# Fitting a nanobody to holo-[acyl-carrier-protein] synthase

A surface that mixes charges, amides and hydrophobic side chains poses a chemical problem: a binder has to cover the greasy parts while giving the polar groups something in exchange for the water they lose. This site on holo-[acyl-carrier-protein] synthase from Synergistota spreads just such a mixture over helices, strands and loops.

The target sequence: MIKGIGIDLCDIERMKKAAARAGFVERLFSKNEIAYAGDRADAALHYAAAFAAKEALAKAGGWGLGKMGLDACEVIRTEKGPIFNFSADFQSRLDEEGINQVFLSISHESGMAAAMVVLEG

The starting nanobody: QVQLVESGGGMVQPGGSLRLSCAASGFTFSNNIMHWVRRAPGKGPEWVSTISMNGRYKSYADSVEGRFTISRDNAKNTLYLQMNSLKPEDTALYYCAKLDEDGTRYGDYYWGQGTQVTVSS

Backbone model:
């Protein structure tokens, strides 16, 4: 059963400007997310995509990003596409809400990164 | 089967140096972000350093910045930590770690057995 759906768009150029500020990416992103982006010429795209994914997740659960917390999850790039890795606390919350699977898809076009999240229980 | 085997630990006086190695097998090493983590006596794990897949991005905990250098040799499937200007507070069991991308819903970390570093006068 679908328990929630969320979608979010993040402006890549706006993220590029924000990411140039000292401490910004460290506050928003995990060591894994930063290291992944740091190997790539298009780092801002990956930051924008990860941020959109976190926002989409928060919308899908109805938590809002503030209540969910930026440290609830990280976006991991795999051979099969992007996935979330959750903190132990947040995984416990997902289990308590009967959420058994979380699906994530990311795309980008025309200077925007888009993310969609589906929660299934 | 994923295996991570740390070596190079030992006893050293303050101000000394050690070089840790982590031999990796059972996965595509060059496709993995790698970390060093340490556990001091009576304390939980503390992140030390992260290195990106191709080695271009490196980051360090504030407590070791300027003294430790992370590196990798993707041809030899080996991760390194050069530790200089060692202090008693660096005494810990040191582990290399990678994210488990093959977890069912959420990723866990693989850890080695650890290698002991003891800094005492």
């Amino acid at each position: 059963m679908i328990k929630g759906i969320g979608i979010d768009l993040c402006d890549i150029e706006r993220m590029k400007k924000a990411a140039a500020r000292a401490g910004f990416v460290e506050r928003l992103f995990s060591k894994n997310e930063i290291a992944y982006a740091g190997d790539r010429a298009d780092a801002a795209l990956h930051y924008a995509a990860a941020f959109a994914a976190k926002e989409a997740l928060a919308k899908a659960g109805g938590w809002g990003l503030g209540k969910m917390g930026l440290d609830a999850c990280e976006v991991i790039r795999t051979e099969k596409g992007p996935i979330f890795n959750f903190s132990a606390d947040f995984q416990s919350r997902l289990d308590e809400e009967g959420i058994n699977q979380v699906f994530l898809s990311i795309s980008h076009e025309s200077g925007m990164a888009a993310a969609m999240v589906v929660l299934e229980g | 089967q994923v295996q991570l085997v740390e070596s190079g630990g030992g006893m050293v006086q303050p101000g000394g140096s050690l070089r840790l190695s982590c031999a990796a097998s059972g996965f595509t090493f060059s496709n993995n972000i790698m970390h060093w983590v340490r556990r001091a006596p009576g304390k939980g794990p503390e992140w030390v350093s992260t290195i990106s897949m191709n080695g271009r991005y490196k980051s360090y905990a504030d407590s070791v910045e300027g003294r430790f250098t992370i590196s990798r040799d993707n041809a030899k499937n080996t991760l390194y930590l050069q530790m200089n200007s060692l202090k008693p507070e660096d005494t810990a069991l040191y582990y290399c770690a990678k994210l488990d991308e093959d977890g069912t819903r959420y990723g866990d970390y693989y850890w080695g057995q650890g290698t002991q570093v003891t800094v005492s006068s």

All structures and changes in binding here are computed predictions, with nothing measured. Residues are numbered sequentially along each chain, without an antibody scheme. Each design is made from the best so far, called the parent, and compared with it.

At the start, the binder's CDR1 and CDR2 loops meet the target's helical stretch from Asn32 to Asp39, while CDR3 reaches the target's strand residues Ile76 and Asn85 and beyond.

## Design 1

Q: What's the likely effect of L99Q, R105W and Y106I?

A: Likely a large loss in predicted binding. In the parent, these CDR3 residues touch target Ile76, Asn100 and Gln91, respectively. The variant cannot be placed reliably, and this design alone cannot apportion the blame.

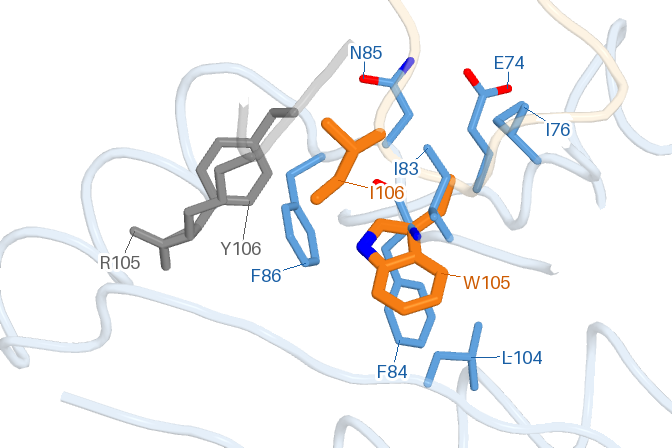
R105W and Y106I laid onto the parent's pose, with old side chains gray, new ones orange and target residues, including Ile76, Asn85 and Phe86, blue. Throughout, dashed lines are the polar contacts of just the one model drawn; only those that persist from model to model count as bonds in the text.

## Design 2

Q: Does S52I tend to improve or spoil binding?

A: It is predicted to spoil it badly. Ser52 in CDR2 rests against target Ala35 and hydrogen-bonds to Asp39. Isoleucine adds bulk and removes the hydroxyl, which may be why no dependable pose emerges.

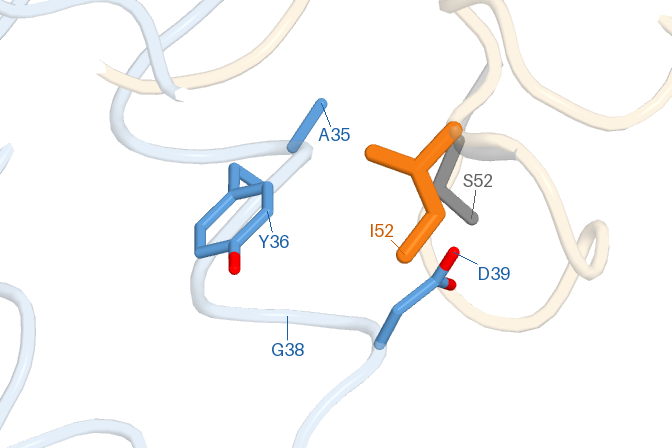
S52I overlaid on the parent's pose beside target Ala35 and Asp39.

## Design 3

Q: Would R105W alone compromise the binder's hold?

A: Yes, the modelled hold weakens severely, leaving the pose uncertain. Binder Arg105 hydrogen-bonds to the backbone of target Asn100, a reach that a rigid indole probably cannot match. This replacement is damaging even without its companions from design 1.

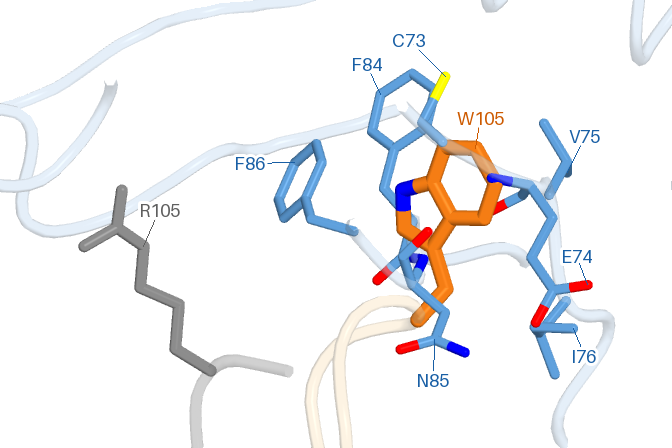
R105W overlaid on the parent's pose near target Glu74, Ile76 and Phe84.

## Design 4

Q: What verdict would you give N54R?

A: Favourable; predicted binding goes up, and this becomes the parent. The CDR2 residue keeps its backbone hydrogen bond to target Asp39, and binder Arg56 gains one too. Positive charge may suit that acidic partner, despite the like charge of target Arg40 nearby.

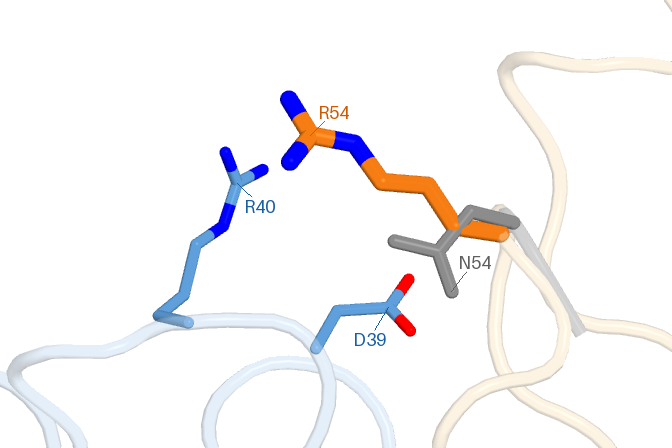
N54R with target Asp39 and Arg40.

## Design 5

Q: Is it true, as my colleague thinks, that Y106G binds more poorly than the parent?

A: No, computed binding is comparable, and the parent stays. Tyr106 in CDR3 lies against target Ala88 and Gln91, whereas glycine only grazes Asn85 and Phe86. The ring apparently contributes little overall.

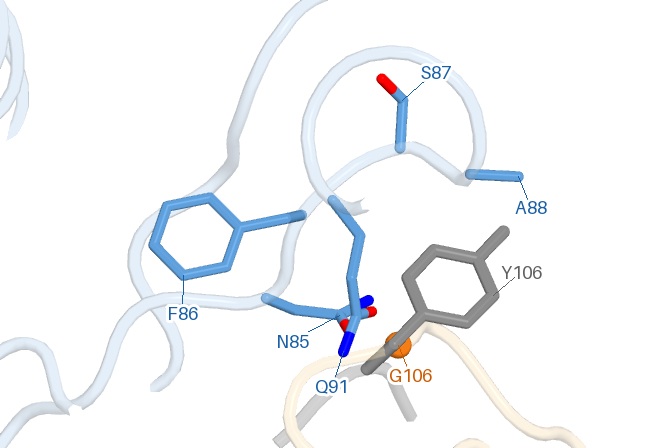
Y106G with target Asn85, Phe86, Ala88 and Gln91.

## Design 6

Q: What should we expect from Y57L, L99I and G107E?

A: A large predicted loss, with no trustworthy pose. In the parent, Tyr57 of CDR2 covers target Ile34, Ala35 and Gly38, binder Leu99 meets target Ile76, and the binder's Gly107 backbone bonds to target Asn85. Disturbing any of these could be responsible.

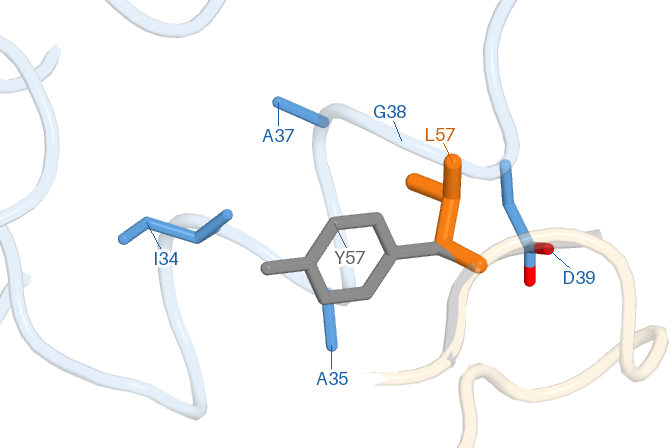
Y57L overlaid on the parent's pose beside target Ile34, Ala35 and Gly38.

## Design 7

Q: Do L99T, E101T and G107Y together help or hurt binding?

A: They are predicted to hurt it. In CDR3, Thr99 trades packing against target Ile76 for a hydrogen bond to target Asn32, which loses its bond to binder Tyr109. Thr101 meets target Thr78 instead of Ile76. Tyr107 spreads over target Asn85 to Ser87 but gives up the backbone bond. The new contacts seem not to repay the old.

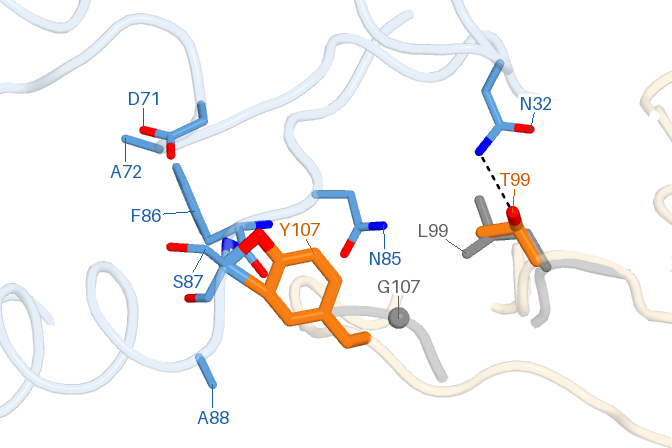
L99T and G107Y with target Asn32, Asn85, Phe86 and Ser87.

## Design 8

Q: Would S52L, R54D and Y57W loosen the hold?

A: Yes, greatly, in the prediction, and no reliable pose remains. CDR2 loses the hydroxyl that bonds to target Asp39, gains a negative charge beside that same acid, and presents a larger ring to the helix. Each is a plausible cause.

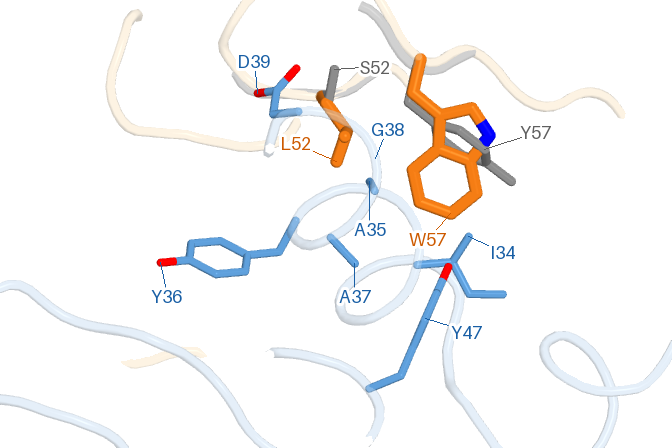
Y57W and S52L overlaid on the parent's pose near target Ile34, Ala35 and Asp39.

## Design 9

Q: What is the verdict on G103N?

A: Neutral; predicted binding is flat. Neither residue at this CDR3 position contacts the target steadily. Binder Thr104 picks up a contact with target Asn85, but the replacement is not kept.

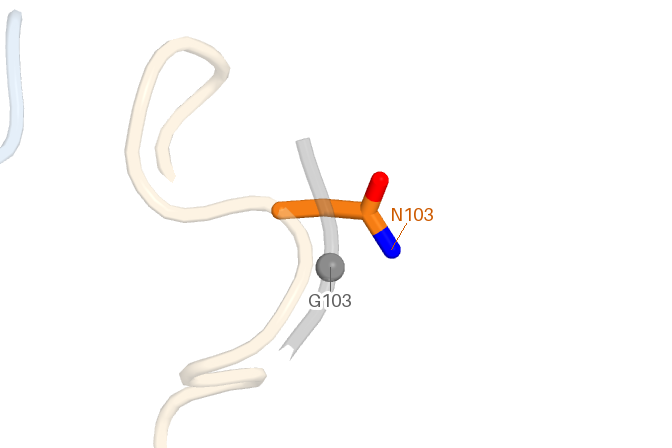
G103N, with no target residue close enough to draw.

## Design 10

Q: Does D108P bind more poorly than the parent?

A: Yes, far more poorly, by prediction. Neither side chain has a lasting target contact, but neighbouring Gly107 loses its backbone bond to target Asn85. Proline probably constrains CDR3 unfavourably, and a contact gained between binder Met53 and target Tyr36 does not compensate.

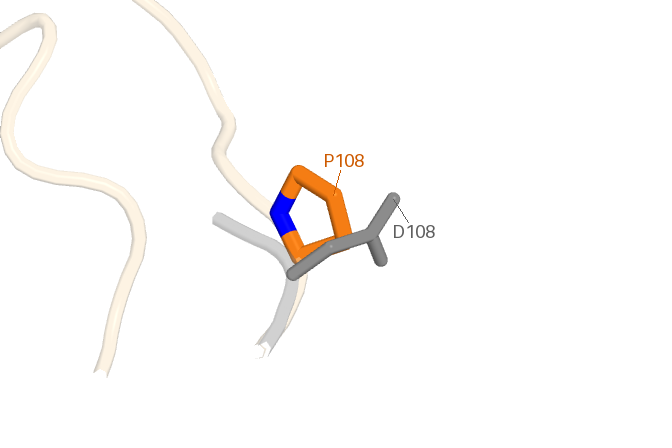
D108P, with no target residue in drawing range.

## Design 11

Q: What's the likely effect of E101I, T104P and Y106G?

A: Likely a gain in predicted binding, and all three CDR3 replacements are carried forward. Glu101 touched target Ile76, while Ile101 touches target Thr78. Position 104 still has no steady contact, and Gly106 gives up target Ala88 and Gln91, just brushing Asn85. Y106G alone was neutral, so removing a charge or stiffening the loop may help, but neither is isolated.

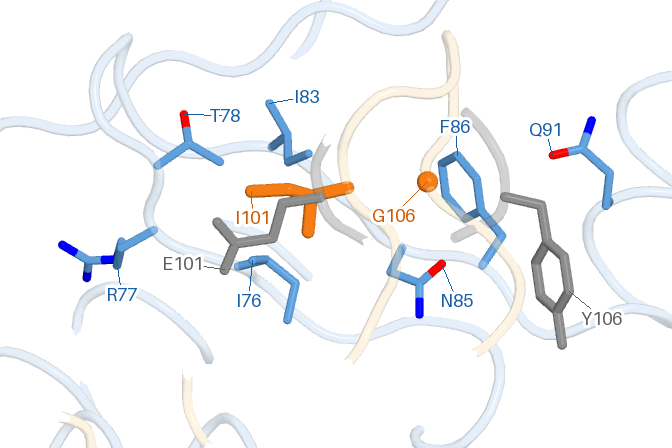
Y106G and E101I with target Ile76, Thr78, Asn85 and Gln91.

## Design 12

Q: Does I33T tend to improve or spoil binding?

A: It spoils modelled binding badly and leaves the pose in doubt. Ile33 in CDR1 nestles against target Asn32, Ala35 and Tyr36. Threonine is smaller and polar, probably a poor match for the alanine methyl and tyrosine ring.

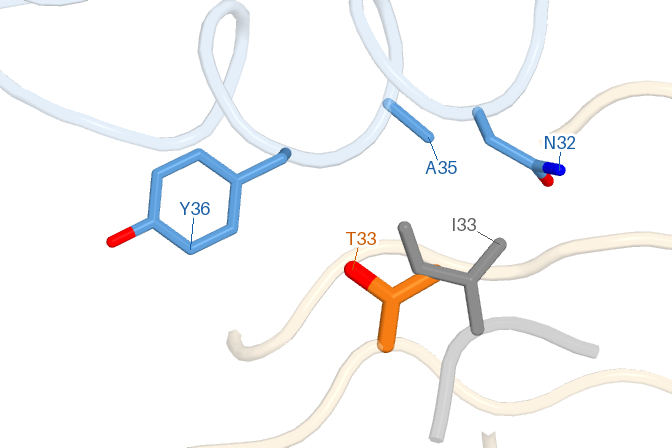
I33T with target Asn32, Ala35 and Tyr36.

## Design 13

Q: Would D100G compromise the hold?

A: Unlikely; the hold is predicted to tighten, giving a new parent. Binder position 100 makes no steady contact before or after. However, Ile101 now reaches target Ile76 and Ile83, and binder Arg105 hydrogen-bonds to target Gln91. Glycine's flexibility, or the lost charge, may let CDR3 settle better.

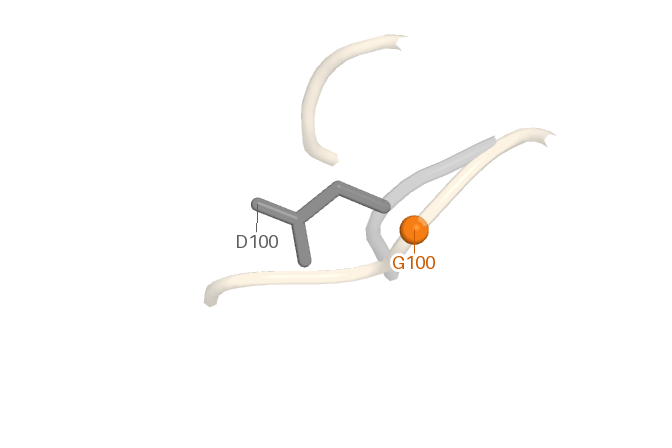
D100G, with no target residue near enough to show.

## Design 14

Q: How would you judge I33M?

A: Strongly unfavourable; predicted binding falls steeply, without a credible pose. Methionine is hydrophobic too, so its long, unbranched shape may be what fails where isoleucine meets target Asn32, Ala35 and Tyr36.

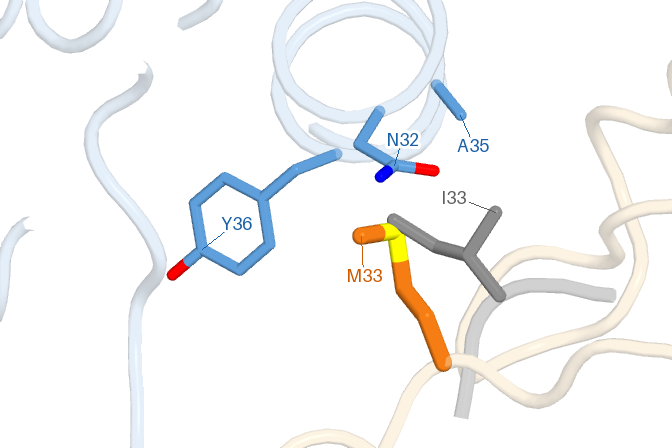
I33M with target Asn32, Ala35 and Tyr36.

## Design 15

Q: Is L99V a poorer binder than the parent?

A: Yes, it is predicted to be. Valine still touches target Ile76 but no longer Asn85, and binder Ile101 shifts from target Ile76 to Thr78. Leucine's extra length seems to support the packing of this part of CDR3.

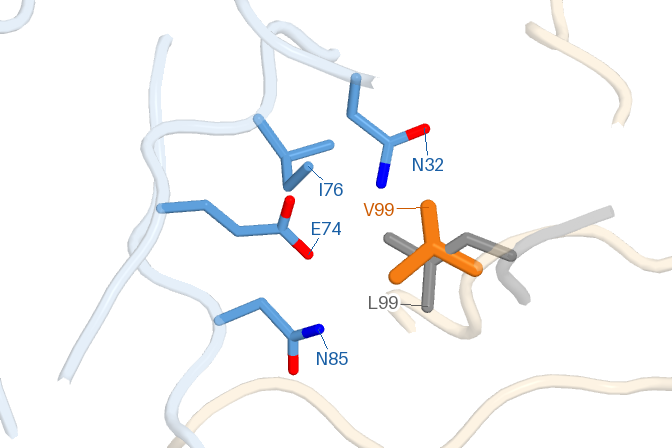
L99V with target Ile76 and Asn85.

## Design 16

Q: What is I33V likely to do?

A: Likely no real change in computed binding, so the parent stays. Valine keeps the contact with target Ala35 while losing Asn32 and Tyr36. Set beside threonine and methionine, it suggests that this position prefers a compact, branched hydrocarbon.

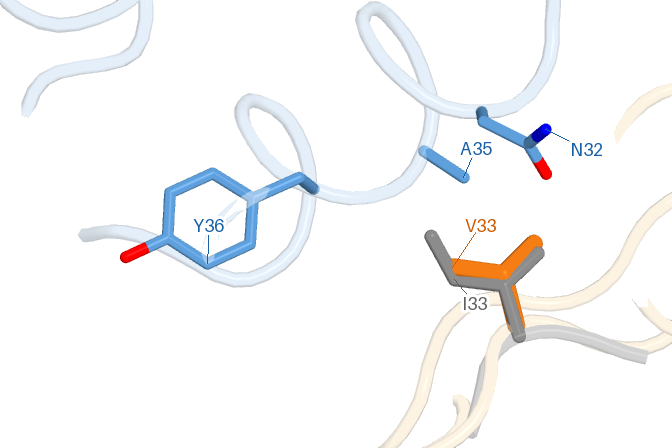
I33V with target Asn32, Ala35 and Tyr36.

## Design 17

Q: Do I33T, R56Y and G107R improve or spoil binding?

A: They are expected to spoil it. Thr33 retains only target Ala35, while Tyr56 preserves the contacts with target Asp39. Arg107 touches target Asn85 without the backbone bond, and binder Arg105 loses contacts with target Phe86, Gln91 and Leu94. The contacts don't explain why this drop is milder than for I33T alone on an earlier parent.

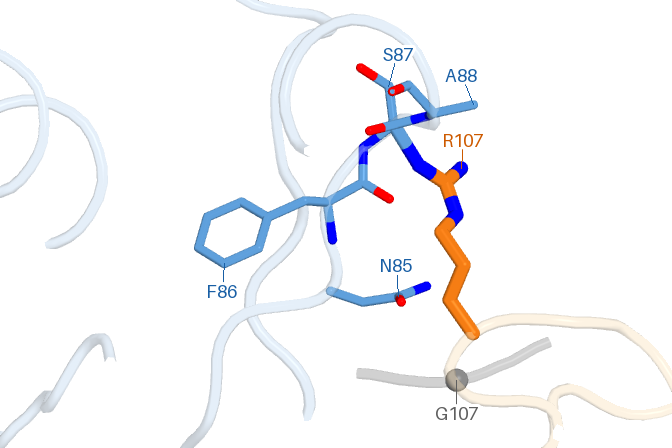
G107R with target Asn85, Phe86, Ser87 and Ala88.

## Design 18

Q: Would M53F, R54K and G106Y weaken the hold?

A: Yes, the predicted hold weakens. Phe53 adds packing against target Tyr36, and Tyr106 engages target Ile83 and the Phe84 backbone. Lys54 avoids target Arg40 but drops a bond to the Asp39 backbone. Binder Ile101 loses target Ile83, and binder Arg105 loses contacts with target Phe86 and Gln91, perhaps outweighing the additions.

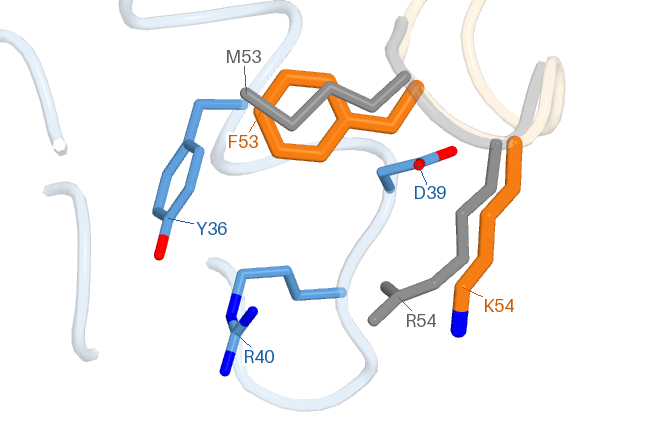
R54K and M53F with target Tyr36, Asp39 and Arg40.

## The resulting nanobody

The best overall is design 13: QVQLVESGGGMVQPGGSLRLSCAASGFTFSNNIMHWVRRAPGKGPEWVSTISMRGRYKSYADSVEGRFTISRDNAKNTLYLQMNSLKPEDTALYYCAKLGIDGPRGGDYYWGQGTQVTVSS

It carries N54R, D100G, E101I, T104P and Y106G, has a confidently modelled interface, and is predicted to bind far better than the start.

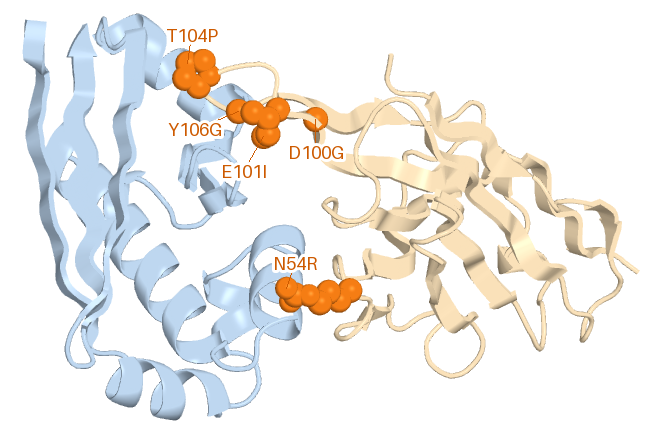
The final complex, target pale blue and binder pale orange, with side chains that differ from the start as orange spheres.

## What this target wants

Along the target's helix, the predictions favour a compact, branched hydrophobe at binder position 33, either isoleucine or valine, with binder Tyr57 packing alongside. Target Asp39 is the polar hub, held by the binder's small Ser52 and the backbones of residues 53, 54 and 56, with arginine preferred at 54. Binder His35 and Tyr109 hydrogen-bond to target Asn32.

Across the strands, they favour binder Leu99 and Ile101 over the patch formed by target Ile76 and Ile83, glycine at binder position 100, and Gly107 with its backbone bond to target Asn85. Binder Arg105 supplies length and charge, ending up against target Phe86 and Leu94, bonded to Gln91 and salt-bridged to Asp95.

In the binder, they argue against isoleucine at 52, threonine or methionine at 33, valine at 99, tryptophan at 105 and proline at 108. Larger residues at 107 also fare poorly, though they are tried only in combinations.